Researcher: The target is a winged helix-turn-helix transcriptional regulator from a Clostridiaceae bacterium: MENTKDKYDIEIYADVLKVLGNKTRLSIVKILDRSESCVCYFTELFEMSQSAISQHMQRLKDIELIKEDPRKQWVFYTLDKDSIYYPFVKSIIDQVPDDIFDVDEIASFMEERCC

The starting binder is this nanobody, numbered sequentially along its chain: QVQLQESGGGLVQAGGSLRLSCAKSGRTLGFPVRGWFRQAPGKEREFVAAIRWKSGSTNYADSVKGRFTILRDKGMNTAYLQMNSLEPEDTAVYYCAAGVWLSSDEDDYFFWGQGTQVTVSS

In silico complex, binder last:
Amino acid sequence: MENTKDKYDIEIYADVLKVLGNKTRLSIVKILDRSESCVCYFTELFEMSQSAISQHMQRLKDIELIKEDPRKQWVFYTLDKDSIYYPFVKSIIDQVPDDIFDVDEIASFMEERCC
Amino acid sequence: QVQLQESGGGLVQAGGSLRLSCAKSGRTLGFPVRGWFRQAPGKEREFVAAIRWKSGSTNYADSVKGRFTILRDKGMNTAYLQMNSLEPEDTAVYYCAAGVWLSSDEDDYFFWGQGTQVTVSS
């Protein structure tokens, strides 16, 4: 049973803003709001190593913004819409432009590379 | 690997025009941003213009606003830099680059072409 107030806990919001205060992590959260994805998509999109992307994913997991869905040899990620932080995160990412990704392209990449 | 191929550089008189092309080939995953940078002899590489591929939104360096136009042709997977009212100060090697964010910071661009020389004579 969660003890969640309607009013703001300034430390929680500050922590969420710190995690989202990075171009890569903000982009990841925006993408995951629209489509599930795996590390390999992000490594290709951002031209980063798997370990670098995994560190970003861990930061997002630690603050309960994303969740894992292991499938065979791959781990898929989604935005955690049951998180107590989700309404705040949603209010932020709704203002982030949609045009840094294409949902159909992500789905095609997942089928070709991550399935 | 992504490959970027610039073309269209050359010698032009001051006041003239030139159009650079940047074709992208390679892997299927596209980068959402294409940009142009330039480097004059003895100077640091500087931002010129960038375009967000999907929306067509643009960003220009102040020094080229009103004279240069960045365009894209999604079907040809090609970005263009239309350069008008050229000045001797525009003489540089022009580089095409690809990245994720509409940015003037060269560190936000992950792939680069070989560059094409533009020389503006007085």
């Amino acid at each position: 049973m969660e003890n969640t107030k309607d009013k703001y806990d300034i430390e929680i919001y500050a922590d969420v803003l710190k995690v989202l205060g990075n171009k890569t992590r903000l982009s990841i959260v925006k993408i995951l709001d629209r489509s599930e994805s795996c590390v390999c998509y992000f490594t290709e999109l951002f031209e980063m190593s798997q370990s670098a992307i995994s560190q970003h994913m861990q930061r997002l997991k630690d603050i309960e913004l994303i969740k894992e869905d292991p499938r065979k040899q791959w781990v898929f990620y989604t935005l955690d819409k049951d998180s107590i932080y989700y309404p705040f995160v949603k209010s932020i990412i709704d203002q982030v432009p949609d045009d840094i990704f294409d949902v159909d392209e992500i789905a095609s990449f997942m089928e070709e590379r991550c399935c | 690997q992504v490959q970027l191929q610039e073309s269209g550089g050359g010698l032009v008189q001051a006041g003239g025009s030139l159009r650079l092309s940047c074709a992208k080939s390679g892997r299927t995953l596209g980068f959402p941003v294409r940009g142009w940078f330039r480097q004059a002899p003895g100077k640091e590489r500087e931002f010129v213009a960038a375009i967000r591929w999907k929306s067509g939104s643009t960003n220009y360096a102040d020094s080229v606003k009103g004279r240069f136009t960045i365009l894209r042709d999604k079907g040809m997977n090609t970005a263009y830099l239309q350069m008008n009212s050229l000045e001797p100060e525009d003489t540089a090697v022009y580089y095409c680059a690809a990245g994720v964010w509409l940015s003037s910071d060269e560190d936000d661009y992950f792939f680069w072409g070989q560059g094409t020389q533009v020389t503006v004579s007085s």

Modeller: All structures and binding effects here are computed predictions, with nothing measured in a laboratory.

Researcher: Binder W101, in CDR3, rests against target K23 and F46 and hydrogen-bonds to S27. Does W101→R make the association less stable?

Modeller: Yes, predicted stability falls sharply, and no reliable binding mode emerges. Arginine probably cannot replace the broad ring against F46, and it brings positive charge near K23. The starting design remains the baseline.

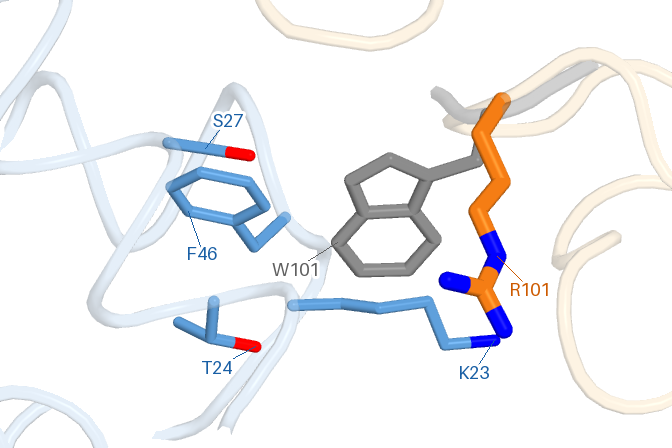
W101→R laid onto the baseline pose, with the old side chain gray, the new one orange, and target K23, T24, S27 and F46 blue. The close-ups each come from a single predicted structure, whose polar contacts are dashed; only those that persist from model to model count as bonds in the text.

Researcher: Binder L29, in CDR1, touches target Y41, E44, L45 and E105. Does L29→G do anything to binding at all?

Modeller: Yes, it greatly weakens predicted binding, leaving the binder's placement uncertain. Glycine likely leaves this partly hydrophobic patch uncovered and loosens the loop.

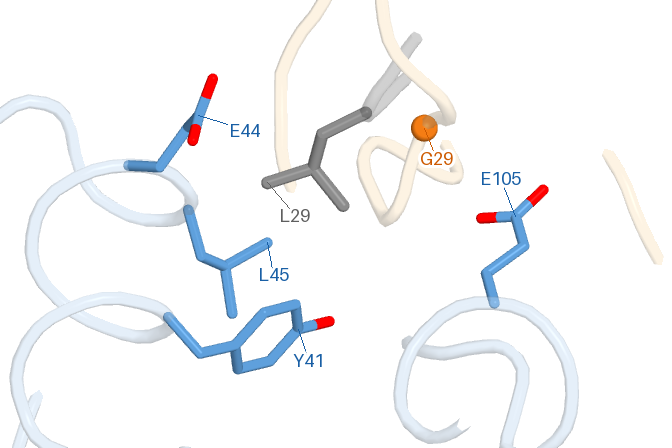
L29→G with target Y41, E44, L45 and E105.

Researcher: What does L29→R, at that same patch, do to the strength of the complex?

Modeller: It is predicted to weaken it severely, again without a dependable pose. A long, charged side chain seems a poor substitute for leucine against target Y41 and L45.

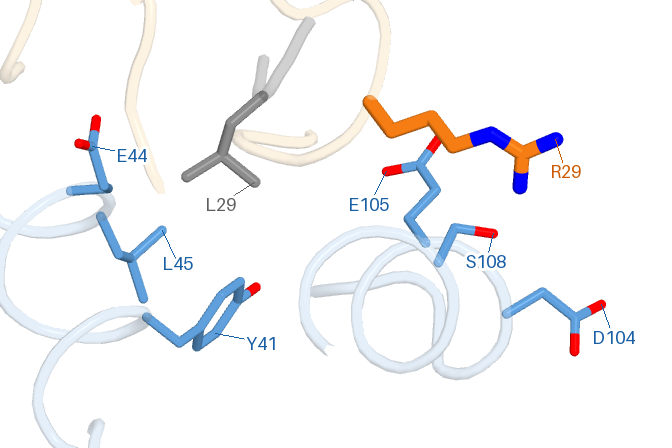
L29→R with target Y41, E44, L45 and E105.

Researcher: Binder D108, in CDR3, forms a salt bridge with target K23. Does D108→Y destabilize the association?

Modeller: Yes, the modelled association is far less stable, with no clear geometry. Neutral, bulky tyrosine cannot keep the charge pair, which may be the cause.

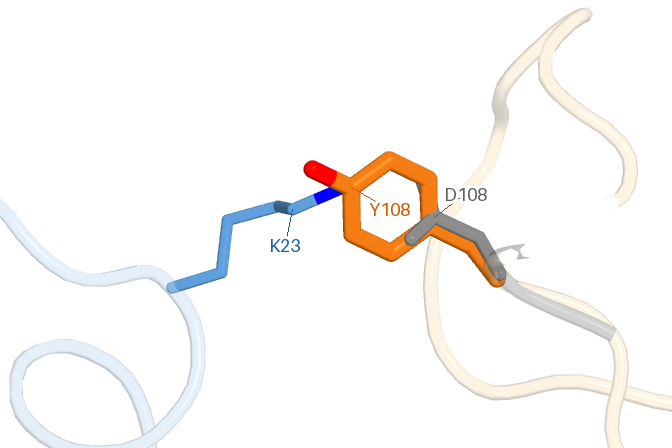
D108→Y laid onto the baseline pose beside target K23.

Researcher: Binder R27 in CDR1 and R52 in CDR2 form salt bridges with target E44 and D99, respectively. Do R27→N and R52→P together affect binding at all?

Modeller: Yes, predicted binding is much weaker, and the mutant cannot be placed reliably. Both charges disappear and proline may distort CDR2, but neither substitution can be blamed alone.

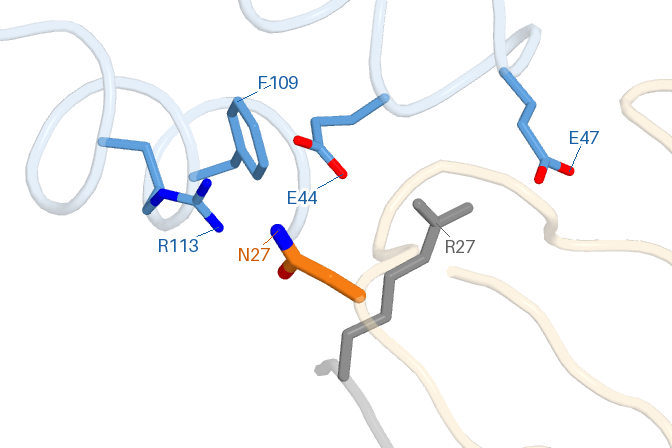
R27→N with target E44, E47, F109 and R113.

Researcher: Binder G30 makes a backbone hydrogen bond to target E105, while binder K54 touches target D99 and bonds to the F101 backbone. What do G30→P and K54→Y do to the complex's strength?

Modeller: They are predicted to strengthen it, and both enter the baseline. P30 rests on target E105, while Y54 lies across target I100, F101, D102 and E105, hydrogen-bonding to E105. Other contacts shift: binder L29 gains a backbone bond to target E44, binder W101 reaches target T24, and binder V100 trades target L45 for I100. Proline may stiffen CDR1 while tyrosine covers more surface, though their contributions cannot be separated.

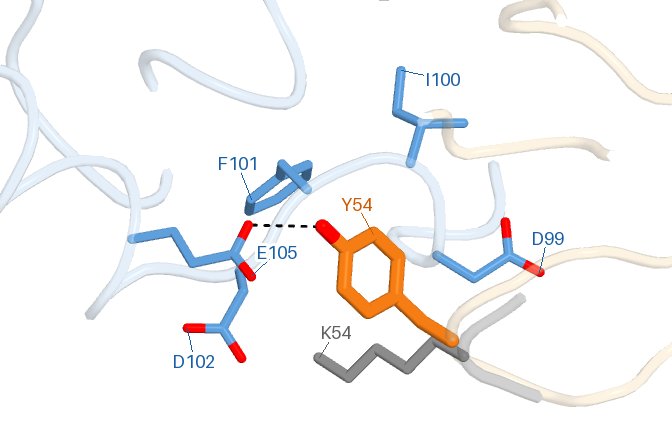
K54→Y with target D99, I100, F101, D102 and E105.

Researcher: Binder W101 now contacts target K23, T24, S27 and F46. Does W101→T make the association less stable?

Modeller: Yes, far less stable in the prediction, with no trustworthy pose. Small threonine fares as badly as long arginine, suggesting that this site needs tryptophan's large ring and hydrogen bond.

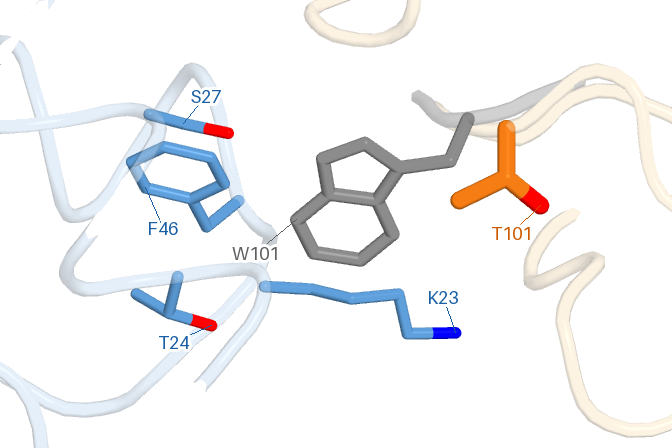
W101→T laid onto the baseline pose with target K23, T24, S27 and F46.

Researcher: Binder F111, in CDR3, lies against target E47. Does F111→R do anything to binding?

Modeller: Yes, it strengthens predicted binding and joins the baseline. Arginine keeps the contact and adds a salt bridge to E47, probably suiting the carboxylate better than a nonpolar ring does.

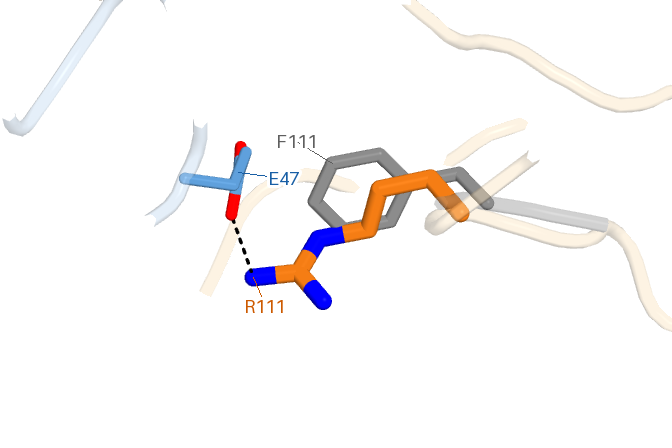
F111→R with target E47.

Researcher: Binder P32, in CDR1, sits on target L45 and I100. What does P32→Y do to the strength of the complex?

Modeller: It weakens the modelled complex. Tyrosine keeps both contacts, reaches target F101 and hydrogen-bonds to Y41, but binder V100 loses target I100. The added contacts don't explain the decline; perhaps the larger ring disturbs neighbouring packing.

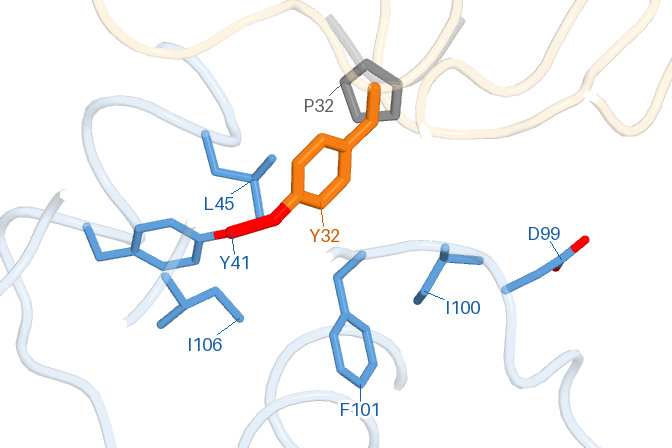
P32→Y with target Y41, L45, I100 and F101.

Researcher: Binder L29 now nestles among target Y41, E44, L45 and F109. Does L29→Y destabilize the association?

Modeller: Yes, computed stability drops steeply. Tyrosine retains only F109 and loses the backbone bond to E44. Its rigid ring probably cannot fit where branched leucine does.

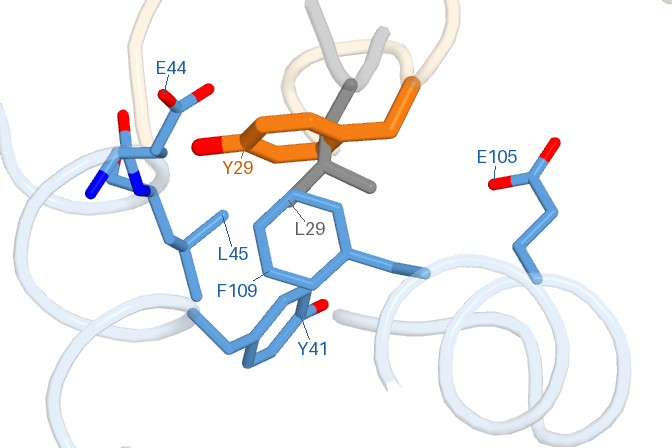
L29→Y with target Y41, E44, L45, E105 and F109.

Researcher: Binder F31, in CDR1, only grazes target E47. Does F31→L change binding at all?

Modeller: Yes, it greatly weakens predicted binding. Leucine touches target L45, and binder V100 loses target I100, which hardly explains so large an effect. Phenylalanine may support the loop's own shape.

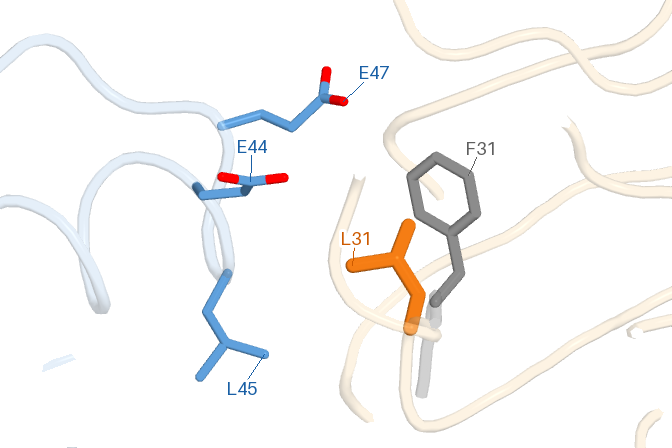
F31→L with target E44, L45 and E47.

Researcher: Binder Y54 covers target I100, F101 and D102 and hydrogen-bonds to E105. What does Y54→Q do to the complex's strength?

Modeller: The complex is expected to be much weaker, and its arrangement is unresolved. Glutamine can hydrogen-bond but lacks the flat ring that seems to suit this target loop.

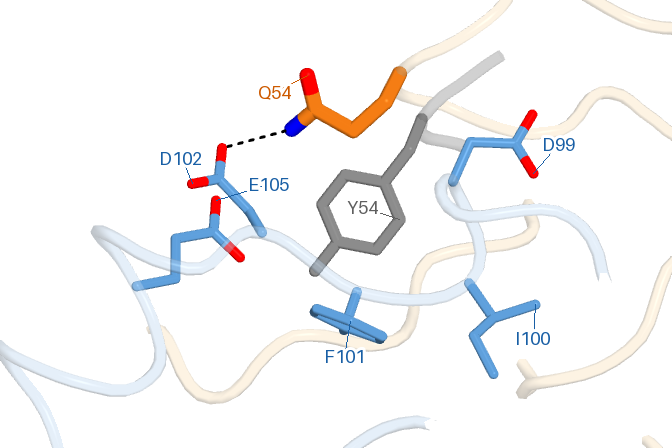
Y54→Q with target D99, I100, F101, D102 and E105.

Researcher: Y54→F keeps that ring without the hydroxyl that bonds to target E105. Does it make the association less stable?

Modeller: Yes, predicted stability is far lower, with no convincing pose. Together with glutamine, this suggests that the position needs both ring and hydroxyl.

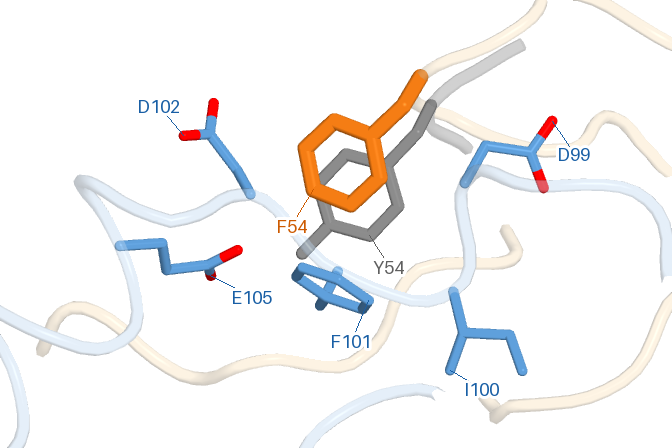
Y54→F with target D99, I100, F101, D102 and E105.

Researcher: Binder R27 now just brushes target E44 and E112, while binder R111 pairs with target E47. Do R27→T and R111→Y do anything to binding?

Modeller: Yes, together they weaken modelled binding. T27 hydrogen-bonds to target E44, while Y111 bonds to that residue's backbone and touches E47. Losing the salt bridge may outweigh those bonds, but neither substitution is isolated.

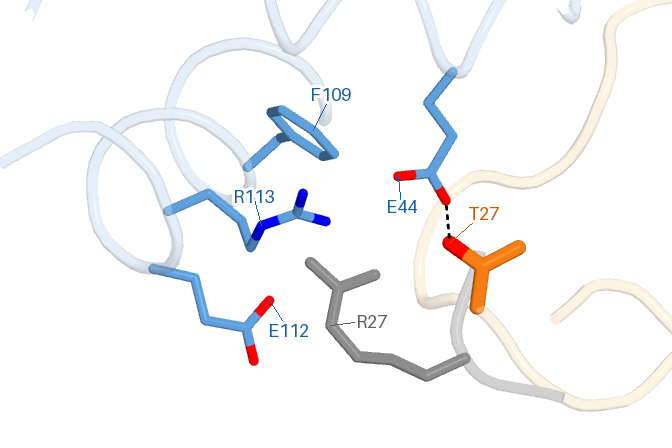
R27→T with target E44, F109, E112 and R113.

Researcher: Binder R52 leans on target D99 and forms a salt bridge with it. What does R52→I do to the strength of the complex?

Modeller: It strengthens the predicted complex and is carried into the baseline. Isoleucine still touches D99 without the salt bridge, so its contacts don't account for the gain. A compact, less flexible side chain may help CDR2 settle.

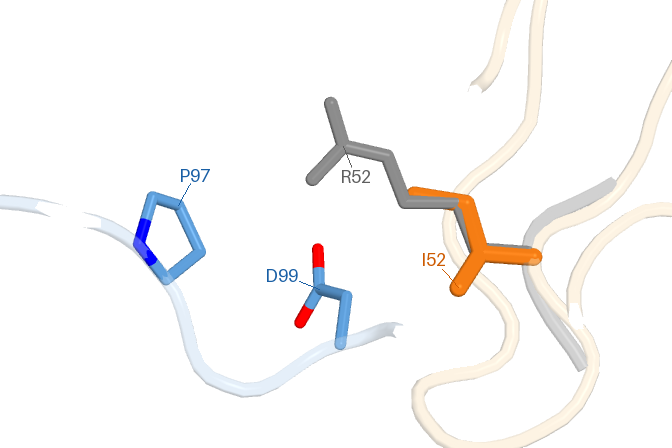
R52→I with target P97 and D99.

Researcher: Binder V100, in CDR3, sits against target F46 and I100. Does V100→R make the association less stable?

Modeller: Yes, the computed loss is large, and no binding mode is reliable. A long, charged side chain probably cannot be accommodated between these hydrophobic residues.

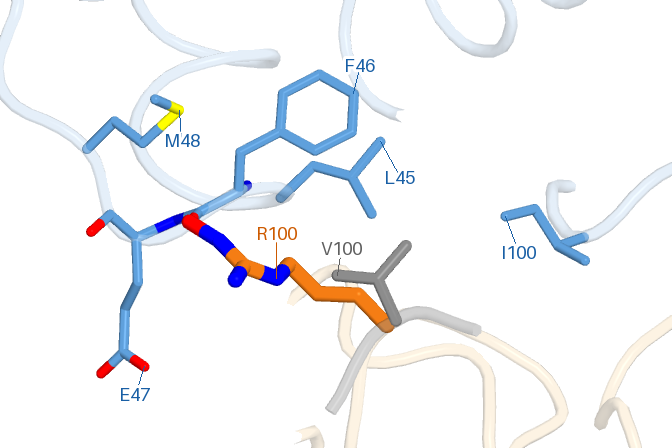
V100→R with target L45, F46, E47, M48 and I100.

Researcher: Binder L29 still touches target Y41, E44, L45 and F109. Does L29→F affect binding at all?

Modeller: Yes, it weakens predicted binding. Phenylalanine makes no consistent target contact. Binder R27, which in this baseline bonds to the target's E44 and L45 backbone and pairs with E47, loses those links and approaches positively charged target R113. Leucine's shape seems to matter as well as its hydrophobicity.

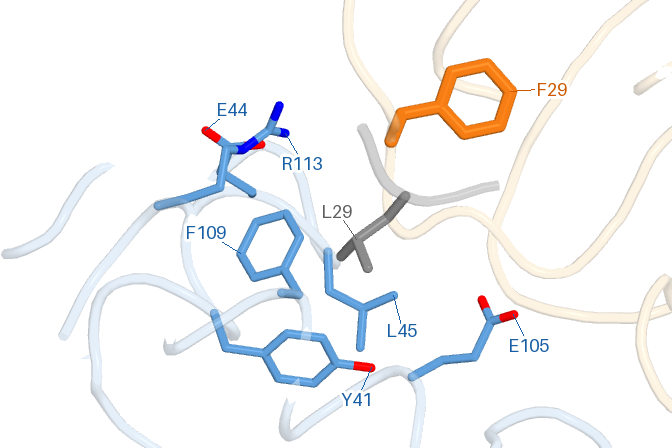
L29→F with target Y41, E44, L45, F109 and R113.

Researcher: What does V100→I, at the binder's contact with target F46 and I100, do to the complex's strength?

Modeller: It is predicted to weaken it. Isoleucine touches the same residues, so the contacts offer no explanation. The space may be too tight for even one more carbon.

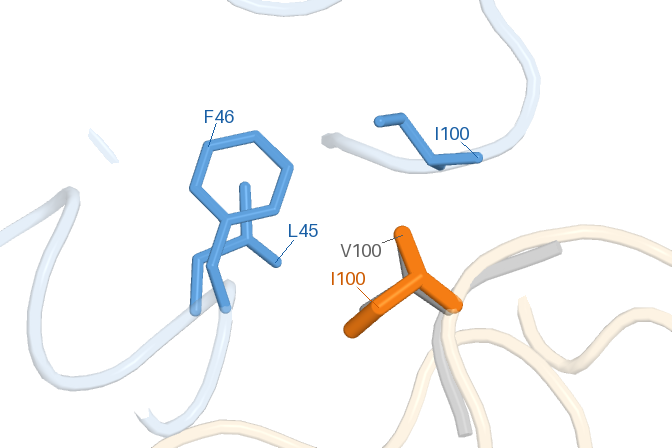
V100→I with target L45, F46 and I100.

Researcher: Binder Y54 still spans target I100, F101, D102 and E105. Does Y54→H destabilize the association?

Modeller: Yes, modelled stability falls. Histidine keeps only D102, hydrogen-bonding to it, and binder R27 again loses its links and nears target R113. The smaller ring apparently cannot both cover the loop and reach E105.

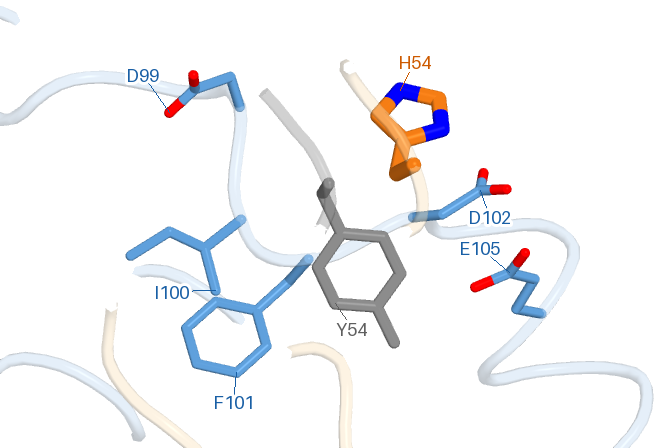
Y54→H with target D99, I100, F101, D102 and E105.

Researcher: Which design comes out best overall?

Modeller: The baseline carrying G30→P, R52→I, K54→Y and F111→R, which has a confidently modelled interface and is predicted to bind far better than the start: QVQLQESGGGLVQAGGSLRLSCAKSGRTLPFPVRGWFRQAPGKEREFVAAIIWYSGSTNYADSVKGRFTILRDKGMNTAYLQMNSLEPEDTAVYYCAAGVWLSSDEDDYFRWGQGTQVTVSS

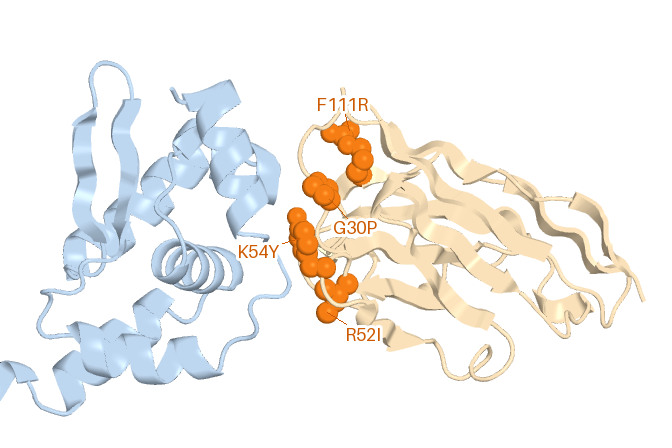
The final complex, with the target pale blue, the binder pale orange and side chains that differ from the start as orange spheres.

Researcher: What does this target want from a binder?

Modeller: The predictions favor closely fitted hydrophobic side chains over target Y41, L45, F46 and I100: leucine at binder position 29, proline at 32 and valine at 100. They also favor two aromatics that both pack and hydrogen-bond, binder W101 at target F46 and S27, and binder Y54 along the target's I100–D102 loop and E105. Binder P30 touches E105 too, though its own contribution is unknown.

Around these, complementary charges are favored: binder D108 against target K23, and binder R111 and R27 against target E47, which binder F110 also touches. Yet isoleucine does better at binder position 52 than an arginine with a salt bridge.

The predictions argue against enlarging or charging the snug hydrophobic positions, shrinking binder L29 or W101, removing the Y54 hydroxyl, or assuming that a residue with little target contact, such as binder F31, is free to change.